# Shaping a nanobody against exposed strands and charged loops

A surface of exposed backbone and charged side chains poses a chemical problem: water already satisfies its polar groups. A binder must replace the hydrogen bonds it displaces while finding nonpolar surface to bury. Here that surface belongs to a dihydrodipicolinate synthase family protein from Gammaproteobacteria, possibly a single domain of it.

Target sequence: MATNLRGVMAALLTPFDQQQALDKASLRRLVQFNIQQGIDGLYVGGSTGEAFVQSLSEREQVLEIVAAEAKGQIKLIAPVGCVSTAESQQLAASAKRYGFDAVSA

Starting nanobody: QVQLQESGGGLVQAGGSLRLSCAASGTISNFDRMGWYRQAPGKEREFVAAITSSGITNYADSVKGRFTISRDNAKNTVYLQMNSLKPEDTAVYYCAVVFWDAGSPDVDRYWGQGTQVTVSS

The predicted pose of the binder on its target:
Amino acid sequence: MATNLRGVMAALLTPFDQQQALDKASLRRLVQFNIQQGIDGLYVGGSTGEAFVQSLSEREQVLEIVAAEAKGQIKLIAPVGCVSTAESQQLAASAKRYGFDAVSA
Amino acid sequence: QVQLQESGGGLVQAGGSLRLSCAASGTISNFDRMGWYRQAPGKEREFVAAITSSGITNYADSVKGRFTISRDNAKNTVYLQMNSLKPEDTAVYYCAVVFWDAGSPDVDRYWGQGTQVTVSS
Repeated sequence: MATNLRGVMAALLTPFDQQQALDKASLRRLVQFNIQQGIDGLYVGGSTGEAFVQSLSEREQVLEIVAAEAKGQIKLIAPVGCVSTAESQQLAASAKRYGFDAVSA
Repeated sequence: QVQLQESGGGLVQAGGSLRLSCAASGTISNFDRMGWYRQAPGKEREFVAAITSSGITNYADSVKGRFTISRDNAKNTVYLQMNSLKPEDTAVYYCAVVFWDAGSPDVDRYWGQGTQVTVSS
């Protein structure tokens, strides 16, 4: 017999270095830390204030790096609530191309 | 419904080995991830190891090099080979299987009843 419980999702914060650039090494370590904690999925690229300072290219870099680091190990969801419909569609397409399991607006 | 049948737990001396098995059956058989968690008395349940349907493995740092996870997709069964066991490995070991839908934000996890592993010094 088995007990069904909803799986655990975590929001992945985007780390920046002292020069305000994406800290890719820290991002990879955060992905692995979450996986080693036994979570079932990540929300990637969602934010409150920080999203408004990232370029579309920077948000796509985060999605690409996270997908490459986590690929297949846990569920990946990309919040794509950008300022425009065109940008949201571009991020959604990129998330699917990188292998994300779902997007959210 | 999902049924999980765990086996292989028991009492073993430090340095010894055990092999845990968990067979999944029922109406869902295409689990995206199968794995093991453990809970020692007075501690939170912690991740041990997982393996995806494509064979990608992942281990907690505390067990790397000592534990090996594998699965037999035809039997819908996951295995945990535990070598070089330590008293700190004493815990109830829970099988967990995960199914997710790529078009949904939700994920379903199913838990076994657990099997006791006791490592004496």

Numbering is sequential along each chain and follows no antibody scheme. All structures and outcomes below are computed predictions, untested by experiment.

At the start, the binder's CDR3 and the adjoining W111 form backbone hydrogen bonds with the target's T3, L5 and G7. The binder's R33 and R109 pair with the target's D40, while CDR2 lies against the target's Q73. Each mutant is built on the running best and compared with it.

## The CDR3 loop and the rim of the site

The first mutant is D101E, in CDR3, where the binder's aspartate hydrogen-bonds through its backbone to the target's K75. It ranks better and becomes the running best. Glutamate keeps that bond and adds no contact, so the interface offers no clear explanation for the gain.

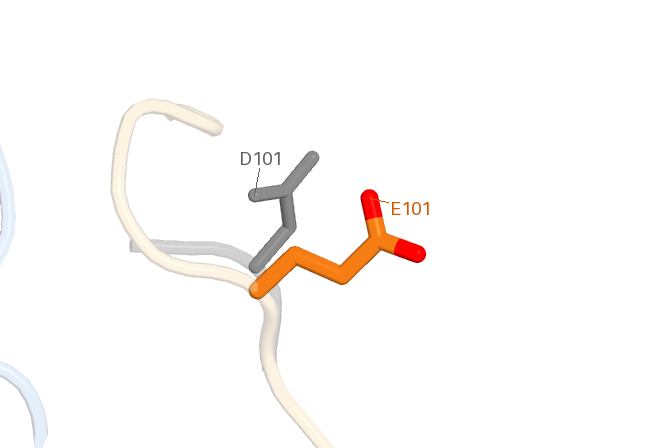
The binder's D101E, with no target residue near enough to draw; close-ups show old side chains in gray, new ones in orange and target residues in blue. Throughout, dashed lines are the polar contacts of just the one model drawn; the discussion ignores those that don't recur across predictions.

E101Y/V107S changes two CDR3 residues. E101 holds the backbone bond to K75, while V107 pairs its backbone with the target's G7 and rests against G7, D40 and K75. The mutant falls far behind in the prediction and cannot be placed reliably on the target. Losing a charge or losing valine's strand-favoring, nonpolar side chain could each be responsible.

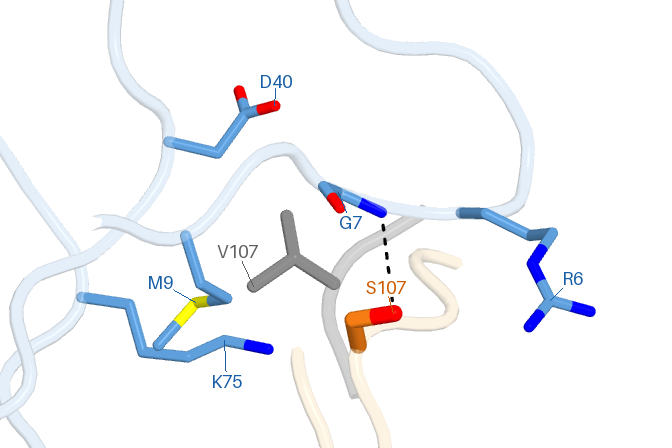
The binder's V107S, with target residues R6, G7, M9, D40 and K75.

In CDR2, I56P replaces an isoleucine lying against the target's K71 and Q73. This substitution is predicted to impair binding. Proline keeps Q73 but loses K71, and the binder's R33 gives up its hydrogen bond to the Q73 backbone. New bonds from the binder's N58 and R109 apparently do not compensate for the looser fit at this rim.

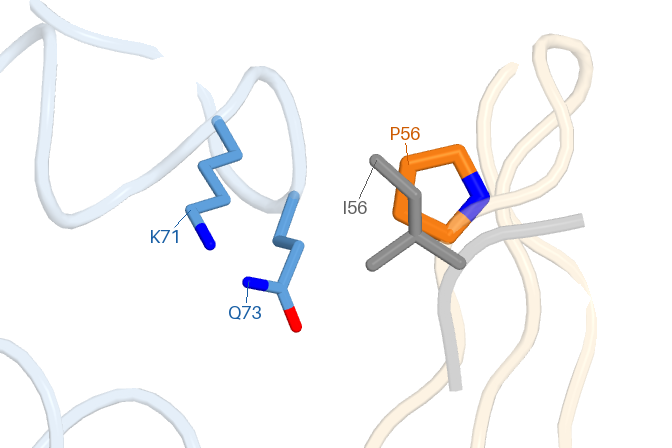
The binder's I56P, with target residues K71 and Q73.

V107I adds one carbon to the valine that touches the target's G7, D40 and K75. Predicted binding is essentially unchanged, so valine stays. Isoleucine preserves those contacts and reaches the target's M9, while the binder's V2 loses touch with the target's A2. The two branched, nonpolar side chains seem interchangeable in this setting.

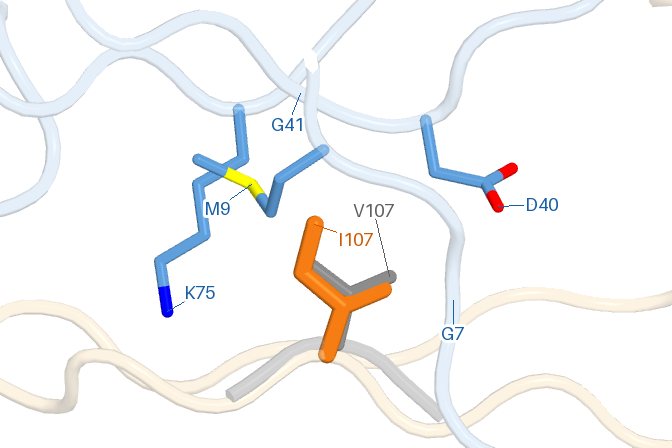
The binder's V107I, with target residues G7, M9, D40, G41 and K75.

A102H enlarges a CDR3 alanine that only grazes the target's D101. The mutant ranks about level and is not kept. Histidine does hydrogen-bond to that aspartate, but such a bond may only repay the cost of displacing water.

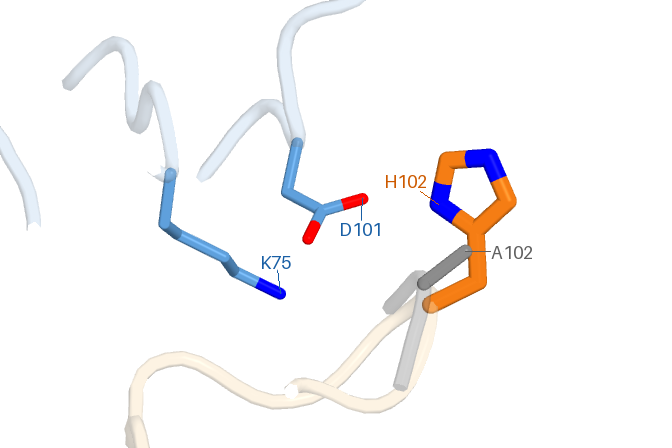
The binder's A102H, with target residues K75 and D101.

## CDR2 and the target's G72 to K75 stretch

T52R puts a long, positive side chain in place of a CDR2 threonine that touches the target's Q73. It outperforms the running best in silico and is carried forward. Arginine lies along the target's Q73 and I74, hydrogen-bonds to the backbone of G72 and I74, and forms a salt bridge with the target's D101. Its guanidinium group probably suits this spot because it can serve backbone carbonyls and a carboxylate together. Neighbors adjust: the binder's I56 and N58 gain contacts with this loop, while R33 loses its bond to Q73 and W100 leaves I74.

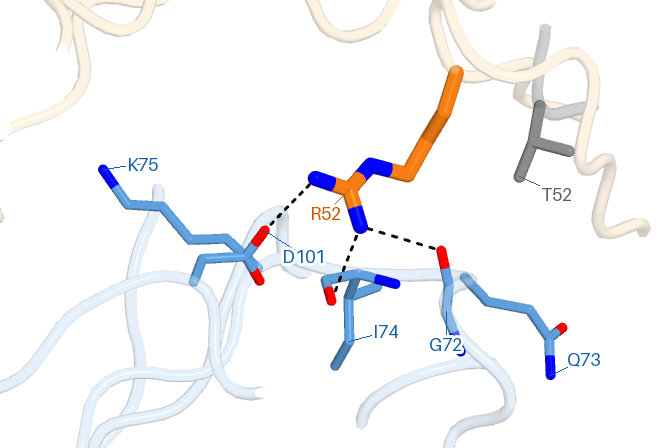
The binder's T52R, with target residues G72, Q73, I74, K75 and D101.

Next comes I56P/G103D. The binder's I56 now touches the target's G72 and Q73, and G103 in CDR3 has no lasting contact. The pair makes little difference to the ranking and is set aside. Proline retains both contacts, the binder's T57 gains a backbone bond to Q73, and aspartate finds no steady partner. Proline may be easier to tolerate with R52 present, or the two substitutions may offset each other.

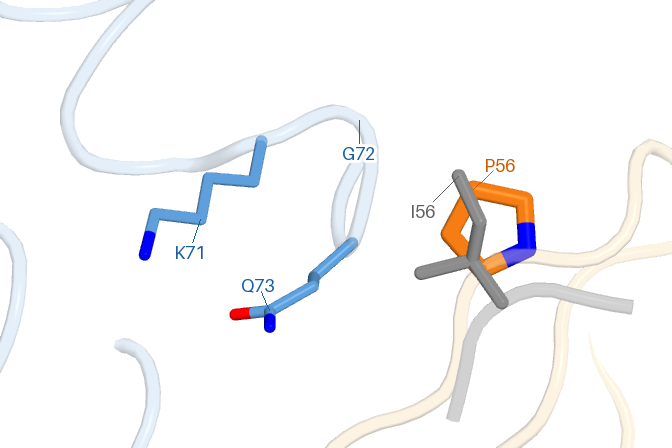
I56P from the binder's I56P/G103D pair, with target residues K71, G72 and Q73.

## CDR3 around the target's D40 and K75

W100S removes a large CDR3 ring that leans on the target's K75 and D101. Predicted binding is reduced, and tryptophan stays. Serine hydrogen-bonds to K75 but covers much less surface. The likely lesson is that a lysine offers a hydrocarbon stem as well as a charge, and covering it can be worth more than a small polar contact.

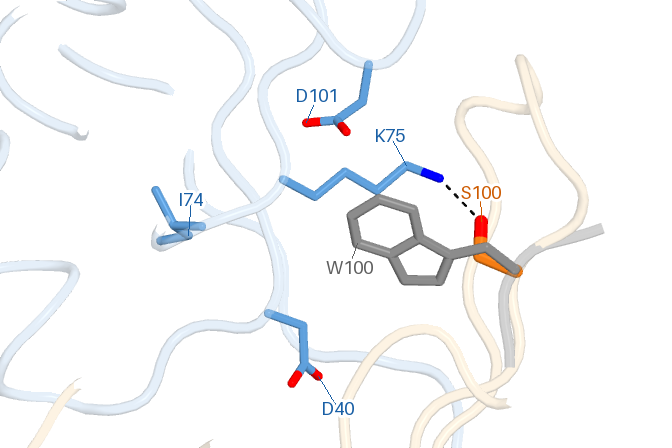
The binder's W100S, with target residues D40, I74, K75 and D101.

V98Y/R109V alters two CDR3 neighbors of the target's D40. V98 touches it, and R109 forms a salt bridge with it, hydrogen-bonds to the target's G38 backbone and pairs its own backbone with L5. The mutant ranks far worse, with no dependable bound structure. Valine cannot supply arginine's side-chain bonds, and tyrosine may crowd the aspartate, but the two effects cannot be separated.

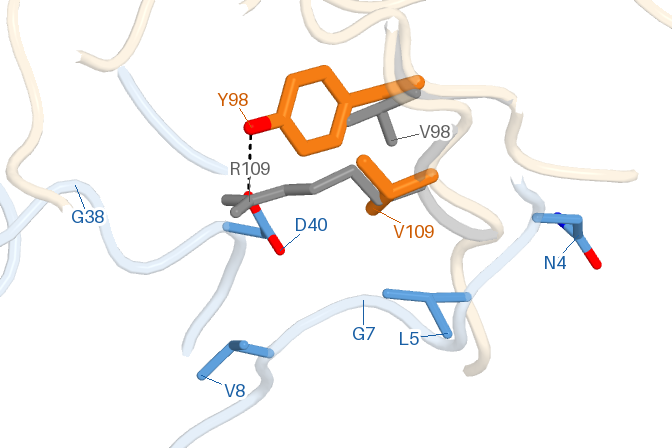
The binder's R109V and V98Y, with target residues N4, L5, G7, V8, G38 and D40.

In G103D/V107Y, the binder's glycine has no steady partner, and its valine, in the current model, touches the target's M9. This combination comes out ahead in the prediction, and both substitutions enter the running best. D103 meets the target's A102. Y107 pairs its backbone with G7 and lies against G7 and V8. The binder's W100 trades the target's D101 for M9, while R33 and R52 settle against D40 and K75, respectively. The loop may be better seated overall, though this mutant alone cannot divide the credit.

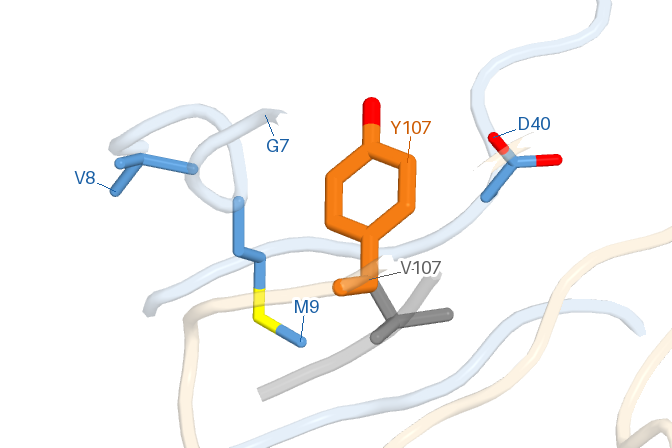
V107Y from the binder's G103D/V107Y pair, with target residues G7, V8, M9 and D40.

## The flank of CDR2 and the middle of CDR3

T57L replaces a CDR2 threonine that just brushes the target's Q73. It underperforms by a wide margin in silico. Leucine is equally peripheral, yet distant contacts vanish: the binder's L4 leaves the target's A2, D108 leaves N4, and P105 loses its backbone pairing with M9. Local contacts do not explain this. Threonine may support the binder's own strand and so influence how the whole domain sits.

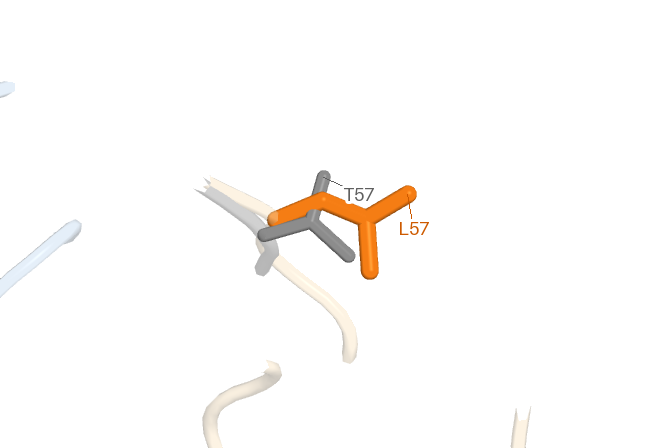
The binder's T57L, with no target residue close enough to be drawn.

Y107T shrinks the residue lying against the target's G7 and V8. The mutant ranks worse and is dropped. Threonine keeps the backbone bond to G7 but loses the packing against both residues. The binder's W100 also moves off M9 and D40, and R52 off K75. Backbone pairing alone seems insufficient, and the ring may help organize its neighbors.

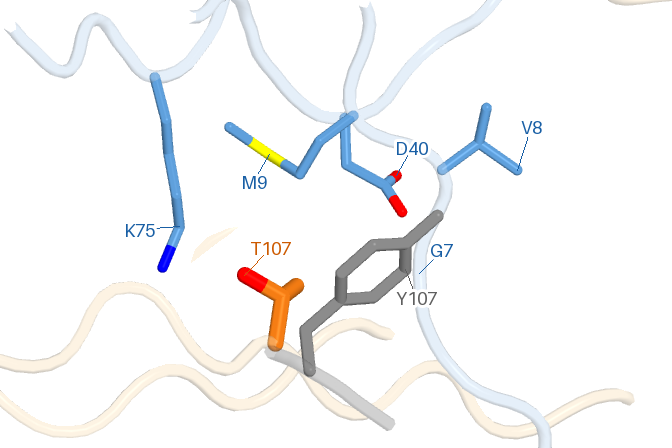
The binder's Y107T, with target residues G7, V8, M9, D40 and K75.

D103L exchanges the aspartate touching the target's A102 for a nonpolar residue of similar size. The prediction puts it behind the running best. Leucine scarcely meets A102, so it appears to bury little in return for its hydrophobicity. Aspartate may also better suit the loop's shape or its exposure to water.

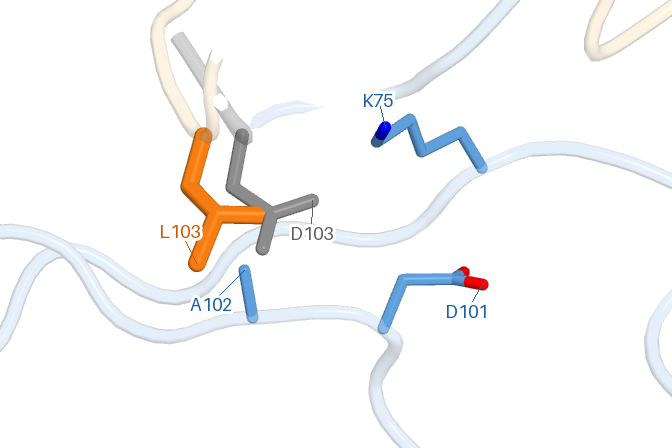
The binder's D103L, with target residues K75, D101 and A102.

Y59K/Y107M replaces two tyrosines. Y59 in CDR2 bonds through its backbone to the target's Q36, and Y107 covers G7 and V8. Together the substitutions are predicted to impair binding, so neither is kept. Both backbone bonds survive, but methionine contacts M9 and D40 instead of V8. The binder's R33 and V98 lose their packing against D40, and W100 leaves M9. Methionine may compete with these neighbors, although K59 could share the blame.

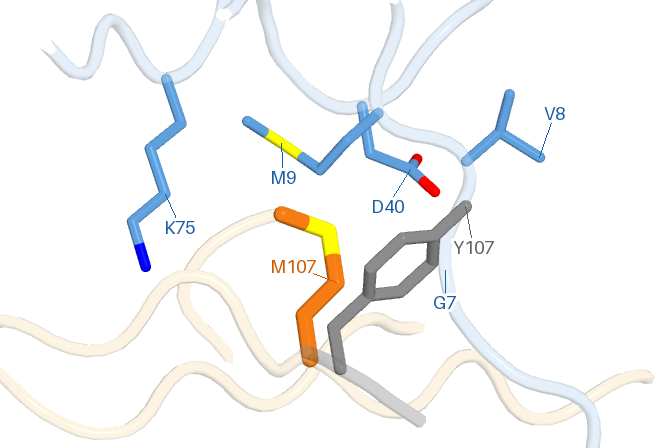
Y107M from the binder's Y59K/Y107M pair, with target residues G7, V8, M9, D40 and K75.

D103Y/D108P removes two CDR3 carboxylates. D103 touches the target's A102, while D108 touches N4 and forms a salt bridge with R6. The mutant lands far behind, and its position on the target is unresolved. Proline cannot make that salt bridge and may distort the backbone between two strand-pairing residues. A bulky tyrosine at 103 could also contribute.

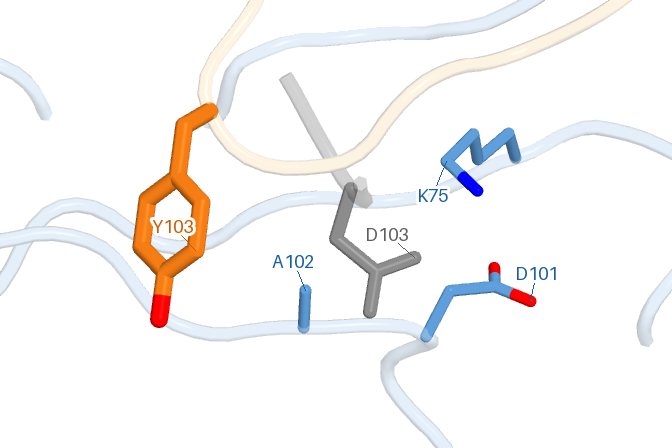
The binder's D103Y, laid onto the earlier design's pose, with target residues K75, D101 and A102.

Y107I tests a branched aliphatic side chain in place of the ring against the target's G7 and V8. Predicted binding is reduced, and tyrosine remains. Isoleucine keeps G7 but, like methionine, exchanges V8 for M9 and D40. The binder's R33 and V98 again lose their packing against D40, and R52 leaves K75, despite a new salt bridge from the binder's D106 to R6. Where a side chain sits appears to matter more than how many residues it touches.

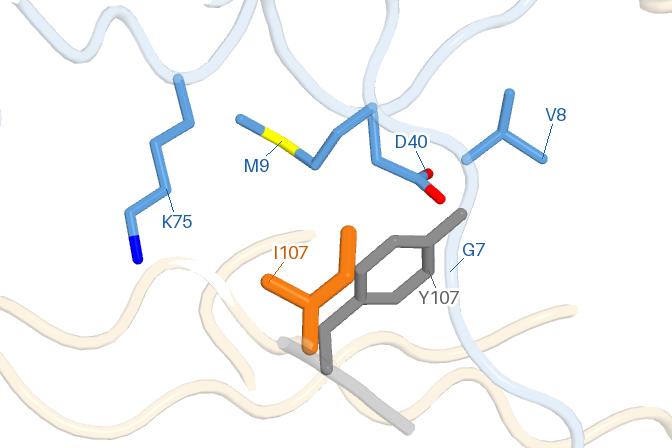
The binder's Y107I, with target residues G7, V8, M9, D40 and K75.

## The interface as a whole

The best design overall carries T52R/D101E/G103D/V107Y. It ranks far better than the start, with a moderately confident predicted interface.

Final nanobody: QVQLQESGGGLVQAGGSLRLSCAASGTISNFDRMGWYRQAPGKEREFVAAIRSSGITNYADSVKGRFTISRDNAKNTVYLQMNSLKPEDTAVYYCAVVFWEADSPDYDRYWGQGTQVTVSS

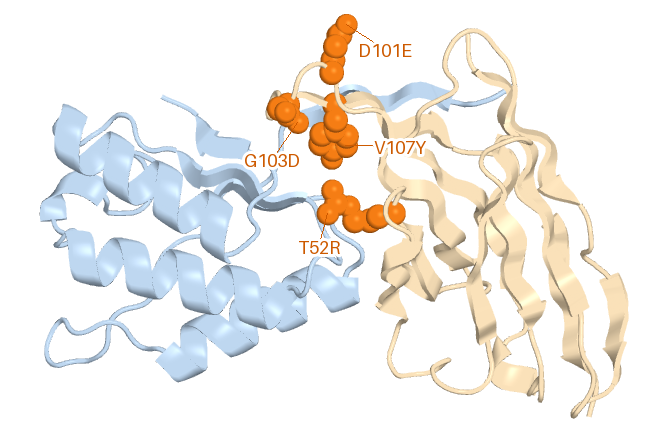
The final complex, with the target in pale blue, the binder in pale orange and the side chains that differ from the start as orange spheres.

The predictions favor a binder that pairs its backbone with the target's N-terminal strand. Binder residues W111, R109, Y107 and P105 meet T3, L5, G7 and M9, respectively. At binder position 107, tyrosine is preferred over threonine and isoleucine, plausibly because it reaches V8 and leaves room around D40. At position 100, a broad tryptophan covering the target's M9, D40 and K75 is favored.

Charged side chains fit where they have well-placed partners. The binder's R52 joins the target's G72 and I74 backbone to its D101. The binder's R33 and R109 pair with D40, and D108 with R6, although none of these three is tested alone. Glutamate at binder position 101 and aspartate at 103 are also favored, for less evident reasons.

The predictions argue against serine at 100, leucine at 57 or 103, and the combinations that remove R109 or D108. Proline at 56 shows no benefit, and an extra hydrogen bond or nonpolar contact does not by itself ensure better predicted binding.